Q: Which surface does this nanobody cover on its target, a protein probably involved in Fe2+ transport?

Target: MNKPLFLSKIKEGEEVEIVTINAGAQTTKRLADLGLTSGTKIKVLRKAISGPLEIRIRGSRLALGRGLANKITVKRYLVCATPN

Starting nanobody: EVQLAESGGGLVEPGGSLRLSCAASGRTGSILEMGWGRQAPGKQRELVATISRRGRIYYVDSVKGRFTISRDNAKNTVYLQMNSLKPEDTAVYYCNALVAINPDFFESSWGQGTQVTVSS

Folding the sequences together gives this model.
């Protein structure tokens, strides 16, 4: 049984791929203008205690409200770990 | 637009104390959360401590019990009291503000940083 994985549930430091954006048309277009569309790979940088998520898209930072992050589904992908 | 001004960095011996200050100006009414990150040479910036408008507080584990964040809402200023400083705390400390644009979009603003050096 496949349950959607929401961006709001992703841990800090994880990289994921956008699957669907279930927001209104204006918000979806705004996200697309910022480079966030289906297939985009992003990294969750911060889950602020006040609610918003900060993500990285191709080197740029974007902070999204928790409500919007709950409308975005993602999938994890395998990343080859590099020793620190 | 929000501007952040840090102060209080310096050179201190291990076991010593410093107090950092960060004053926010501009469109401060939309600030949800303020705090501090730090970046040591060769490392990624890490969040150290934050305080929300409602007074919820976060600390990274490595500073718990040694650092205290506080805020003066009337001055839009946050403070970081750093006690029992260790060489590992050496970094540039950056003030951070999380600012609402609307319910869906937020901006994370960072200051220019203040150097903290803990050296024997």
């Amino acid at each position: 049984m496949n349950k959607p994985l929401f961006l709001s549930k992703i841990k800090e430091g994880e990289e994921v791929e956008i699957v669907t954006i279930n927001a209104g048309a204006q918000t979806t277009k705004r996200l697309a203008d910022l480079g966030l569309t289906s297939g985009t790979k992003i990294k969750v940088l911060r889950k602020a205690i006040s609610g918003p998520l900060e993500i990285r898209i191709r080197g740029s930072r974007l902070a999204l409200g928790r409500g919007l992050a709950n409308k975005i589904t993602v999938k994890r992908y395998l990343v080859c770990a590099t020793p620190n | 637009e929000v501007q952040l001004a840090e102060s209080g960095g310096g050179l201190v011996e291990p076991g010593g104390s410093l107090r950092l200050s960060c004053a926010a100006s501009g469109r401060t009414g939309s600030i949800l959360e303020m705090g501090w990150g730090r970046q040591a040479p060769g490392k990624q910036r890490e969040l150290v401590a934050t305080i929300s408008r409602r007074g919820r507080i976060y600390y990274v584990d490595s500073v718990k019990g040694r650092f205290t964040i506080s805020r003066d809402n009337a001055k839009n200023t946050v403070y970081l009291q750093m006690n029992s400083l260790k060489p590992e705390d050496t970094a540039v400390y950056y003030c951070n503000a999380l600012v609402a644009i609307n319910p869906d979009f937020f901006e994370s603003s960072w200051g220019q940083g203040t150097q903290v050096t803990v050296s024997s």

A: It covers several strands, neighboring loops and an adjoining helical patch. The structures are predictions, and every effect described comes from a computed assessment of the interface rather than a measurement. Numbering runs sequentially along each chain, with no antibody scheme.

The binder's CDR1 and CDR2 surround the target's Ile49 and Ser50 loop, with binder Glu33 forming a salt bridge to target Arg46. In CDR3, Phe105 rests against the target's helices, and Phe106 lies along its Ala63 strand.

Q: What's the predicted effect of R56K, I57T, F106L and S108A on binding?

A: Strongly negative. The mutant has no reliable placement on the target. Binder Ser108 hydrogen-bonds to target Glu54, which alanine's side chain cannot do, and leucine offers less surface than Phe106 for covering target Pro52. Either might matter, as might the CDR2 replacements.

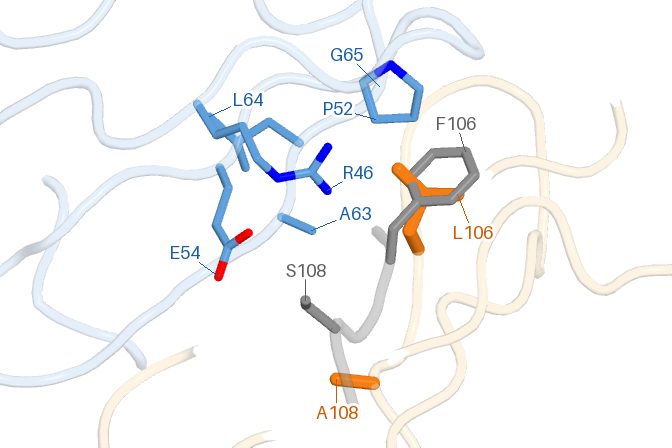
F106L and S108A near target Pro52, Glu54 and Ala63, with old side chains gray, new ones orange and target residues blue. Only one of the repeated predictions is pictured each time, with dashes for its possible hydrogen bonds; the text counts only contacts that most of the models share.

Q: Would the starting design lose grip with R56K, Y58K, D104G and E107P?

A: Yes, its predicted grip would loosen sharply, leaving no dependable pose. Binder Asp104 makes a backbone hydrogen bond with target Gly65 and touches Leu68. Flexible glycine there and rigid proline nearby could reshape CDR3, though the lysines cannot be ruled out.

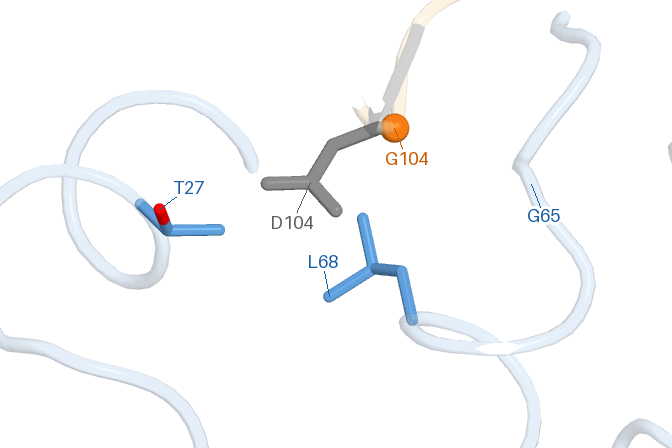
D104G beside target Thr27, Gly65 and Leu68.

Q: What's the likely effect of N96A and F105W?

A: Likely a large loss in binding, with the complex unresolved. Alanine removes binder Asn96's hydrogen bond to target Arg46. Tryptophan may be too bulky for Phe105's site among target Leu31, Leu34, Leu64 and Leu68.

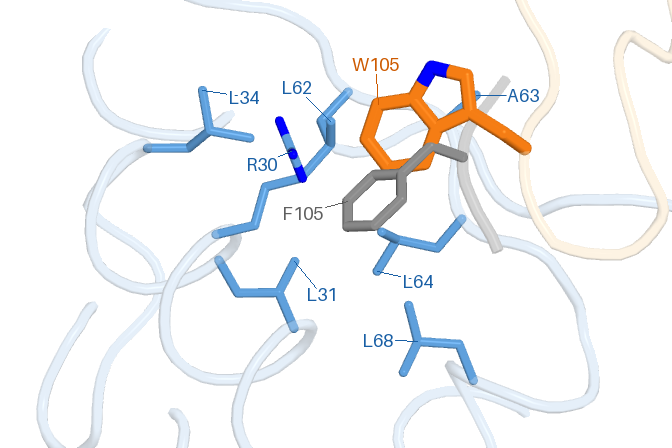
F105W among target Leu31, Leu34, Leu64 and Leu68.

Q: What do L32F, S52Y, F105Y and S108R do to predicted binding?

A: They weaken it greatly, and no convincing pose emerges. Every side chain grows. Rings at binder positions 32 and 52 might crowd the target's Ile49 loop, while Tyr105 would bring a hydroxyl into a largely nonpolar site.

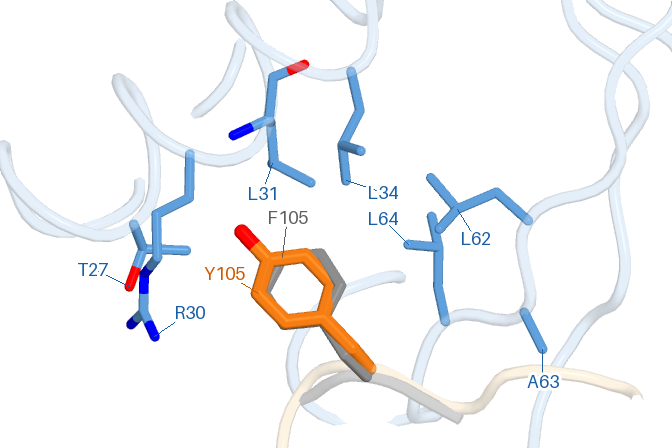
F105Y near target Arg30, Leu31, Leu34 and Leu64.

Q: Would a mutant with L98I, F105M, F106P and S108Y lose grip?

A: No, its predicted grip stays about the same, so the starting design remains the current lead. Binder Met105 keeps only target Arg30 from the old ring's neighbors, and Ile98 just grazes target Pro52. Binder Pro106 covers the same patch as before but, lacking an amide hydrogen, loses the backbone bond to target Ala63. Binder Tyr108 leans on Ala63 instead of bonding to Glu54, and the salt bridge to target Arg46 disappears. These losses leave the even result unexplained.

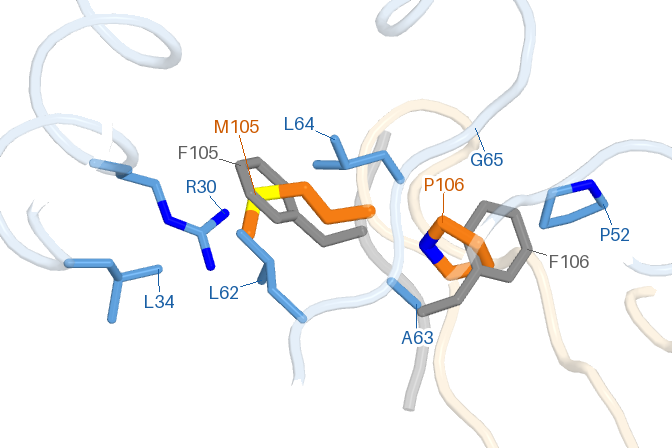
F105M and F106P near target Arg30, Pro52 and Ala63.

Q: What's the likely effect of S52N and Y58S?

A: Likely no real change in binding, and neither is kept. Binder Asn52 only brushes target Ile49, while Ser58 still contacts it. Binder Arg56 loses its hydrogen bond to the Ile49 backbone. That bond and the ring at 58 both seem dispensable here.

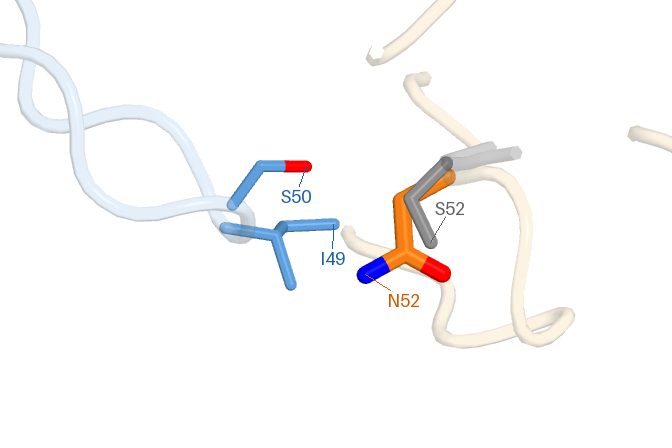
S52N beside target Ile49 and Ser50.

Q: What's the predicted effect of N96E and L98V?

A: Strongly negative, with no trustworthy pose. Glutamate might seem a good partner for target Arg46, but binder Glu33 already pairs with it, and another acid could be unwelcome. Valine may also be too short to preserve binder Leu98's contact with target Pro52.

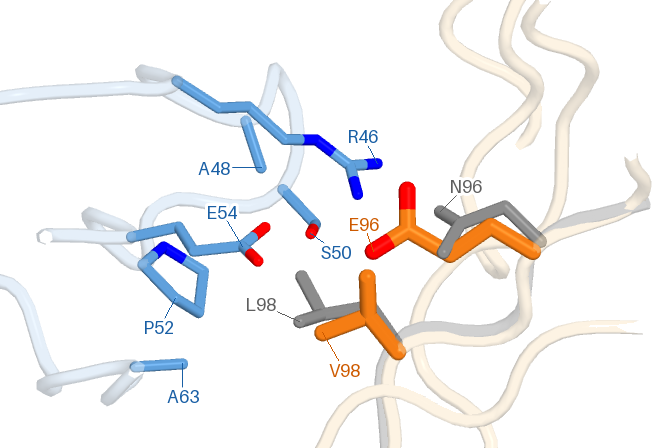
L98V and N96E, overlaid on the earlier design's pose, near target Arg46, Pro52 and Glu54.

Q: Would the binder lose grip with Y58K and F106Y?

A: No, its predicted grip would tighten, making this the current lead. Binder Lys58 keeps tyrosine's contact with target Ile49 and adds a salt bridge to Glu12 and a hydrogen bond to the Lys47 backbone. Binder Tyr106 preserves phenylalanine's contacts. The lysine's new bonds suggest an explanation, but neither replacement is isolated, and Y58K also appeared in an earlier mutant that fared badly.

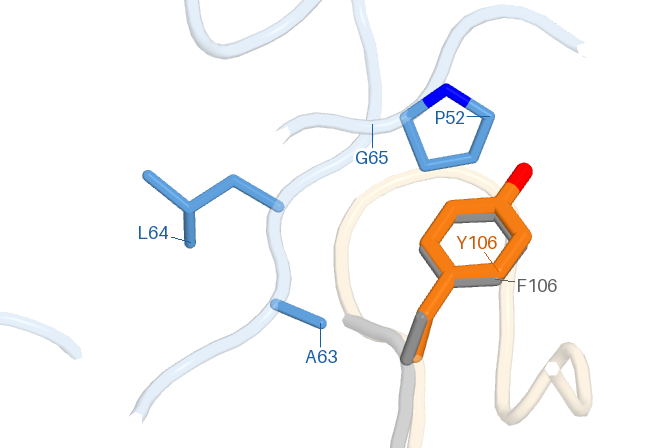
F106Y against target Pro52, Ala63, Leu64 and Gly65.

Q: What's the likely effect of T50I and D104M on that lead?

A: Likely a large loss in binding, with no settled placement. Binder Thr50 only skims target Arg46 and Ile49, so its contacts explain little. Methionine could in principle keep Asp104's backbone bond to target Gly65, but the aspartate side chain may help shape CDR3.

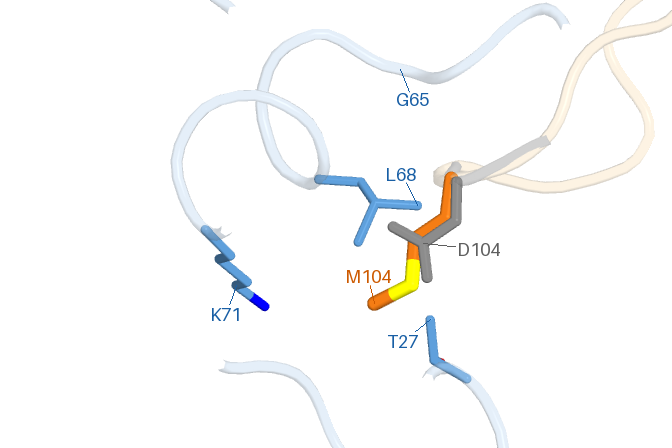
D104M near target Gly65, Leu68 and Lys71.

Q: How do L32Y, S52G, L98F and S108T affect predicted binding?

A: Very negatively, despite added contacts. Binder Phe98 spreads from target Pro52 to Arg46, Ala48, Glu54 and Ala63. Binder Tyr32 bonds to the target's Ser50 backbone and Thr108 to its Glu54, while Gly52 hardly reaches Ile49. However, binder Glu33 loses its hydrogen bonds to target Ser50 and its contact with Ile49, which may outweigh the additions.

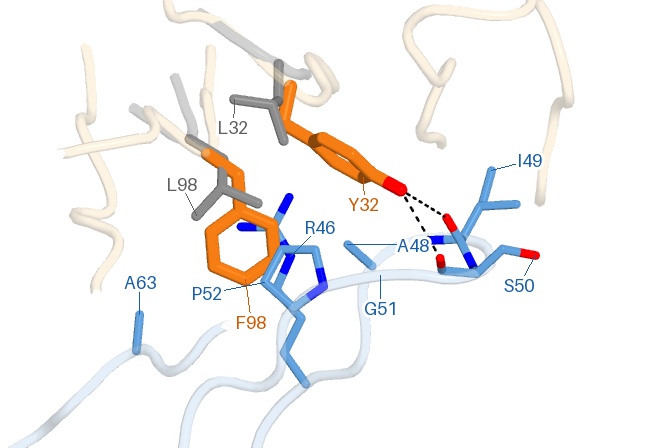
L98F and L32Y near target Arg46, Ser50 and Pro52.

Q: Would the current lead lose grip with E33Q and K58E?

A: Yes, its predicted grip would loosen drastically, and the pose becomes uncertain. Glutamine lacks the charge binder Glu33 offers target Arg46, and binder Glu58 would face target Glu12 with a like charge. Losing both salt bridges is a plausible cause.

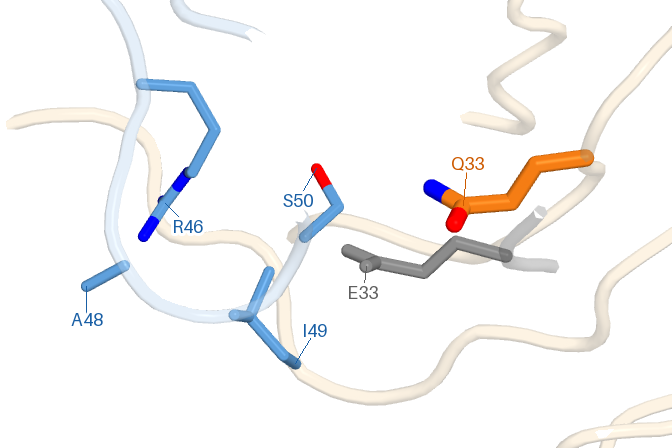
E33Q beside target Arg46, Ile49 and Ser50.

Q: What's the likely effect of L32V, S52I, R56I and A100K?

A: Likely a gain in binding, and all are carried into the current lead. Binder Ile52 touches target Ser50 as well as Ile49, and Ile56 takes over arginine's contact with Ile49. Binder Val32 keeps target Ser50 but gives up Pro52, while position 100 still has no steady partner. More nonpolar cover for target Ile49 may be the benefit, though no replacement is isolated.

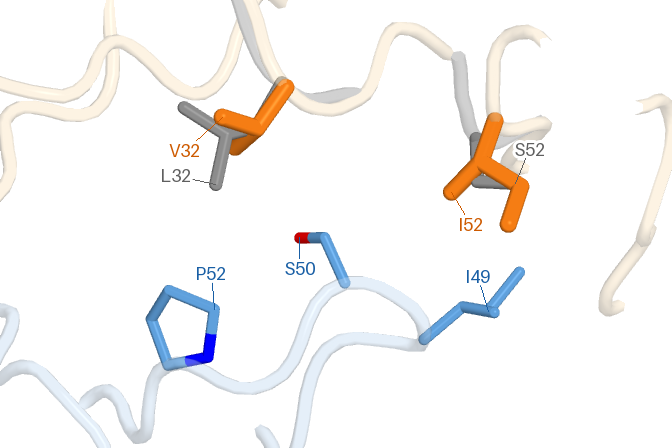
S52I and L32V around target Ile49, Ser50 and Pro52.

Q: What's the predicted effect of I52F, K58Y, L98Q and D104N?

A: Strongly negative, without a credible pose. Restoring binder Tyr58 removes the charge that pairs with target Glu12, and Gln98 puts a polar group by target Pro52. Binder Phe52 adds bulk and Asn104 drops a charge, so the cause remains open.

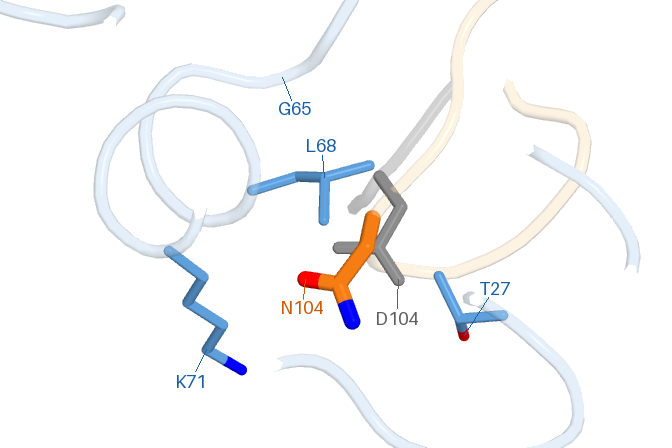
D104N near target Gly65, Leu68 and Lys71.

Q: Would the current lead lose grip with T50S, I56W, I57W and N96F?

A: Yes, its predicted grip would loosen, though the mutant still docks. Binder Trp56 contacts target Ile49 as isoleucine did, while Ser50 and Trp57 stay peripheral. Binder Phe96 trades a hydrogen bond to target Arg46 for a glancing touch. That may be the cost, even though binder Phe105 gains target Leu34 and Leu68.

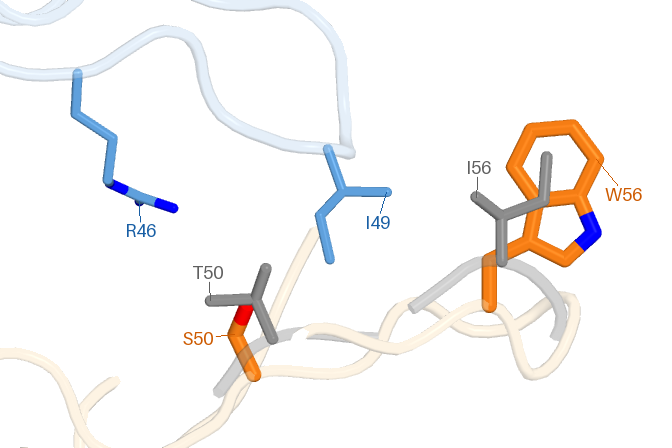
T50S and I56W near target Arg46 and Ile49.

Q: What's the likely effect of E33S, I56L, N96R and F105V?

A: Likely a large loss in binding, with no reliable complex. Binder Ser33 cannot form the salt bridge to target Arg46, and Arg96 could repel that residue. Binder Val105 would also fill less of the helical patch.

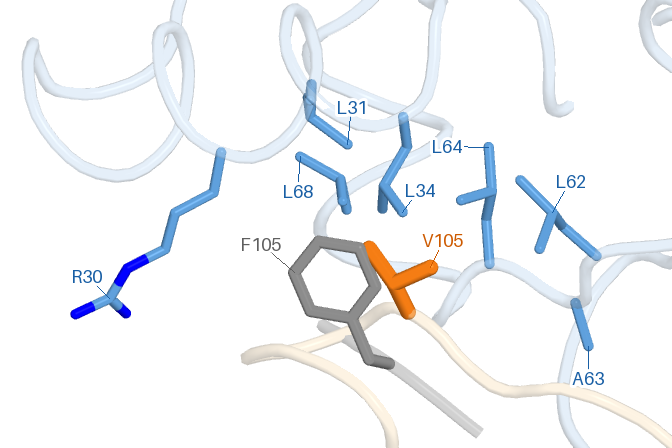
F105V among target Leu31, Leu34, Leu62 and Leu64.

Q: What do L98E and D104T do to predicted binding?

A: They weaken it greatly, leaving the placement in doubt. Binder Glu98 would put a charge against target Pro52, near acidic Glu54. Branched threonine at binder position 104 might disturb the backbone bond to target Gly65.

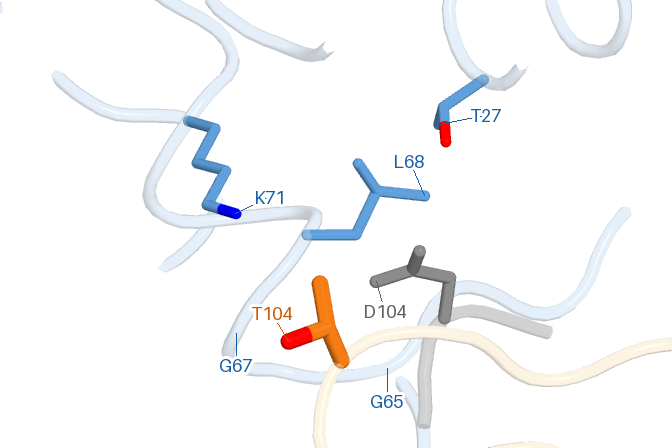
D104T near target Gly65, Leu68 and Lys71.

Q: Which design comes out best overall?

A: The one carrying L32V, S52I, R56I, Y58K, A100K and F106Y. It is predicted to bind far better than the start, with a confidently modelled interface.

Final nanobody: EVQLAESGGGLVEPGGSLRLSCAASGRTGSIVEMGWGRQAPGKQRELVATIIRRGIIKYVDSVKGRFTISRDNAKNTVYLQMNSLKPEDTAVYYCNALVKINPDFYESSWGQGTQVTVSS

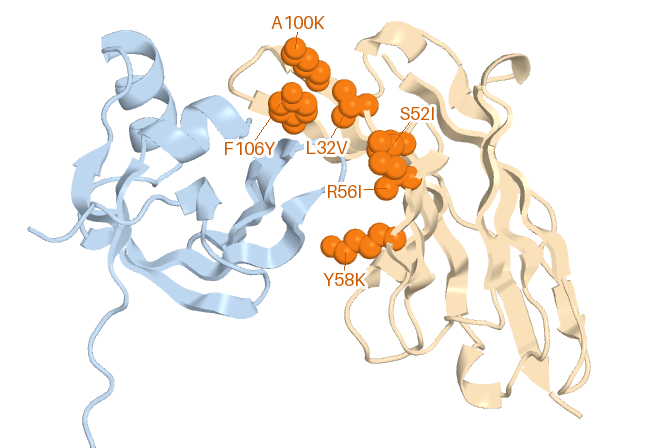
The final complex, with the target pale blue, the binder pale orange and side chains that differ from the start as orange spheres.

Q: What does this target want from a binder?

A: The predictions favor matched charges beside nonpolar cover. Binder Glu33 and Asn96 engage target Arg46, Glu33 also bonds to the Ser50 loop, and binder Lys58 reaches target Glu12. Isoleucines at binder positions 52 and 56 suit target Ile49, and an aliphatic residue such as binder Leu98 suits target Pro52.

In CDR3, they favor Asp104 and Tyr106 making backbone bonds to target Gly65 and Ala63, with Phe105 against the helices, although a mutant containing Met105 and Pro106 holds level.

They argue against like charges facing target Arg46 or Glu12, polar residues at binder position 98, and extra bulk that costs Glu33 its hydrogen bonds. Every mutant that replaces binder Glu33, Asn96 or Asp104 fares worse. Since replacements always come in groups, these preferences remain inferences.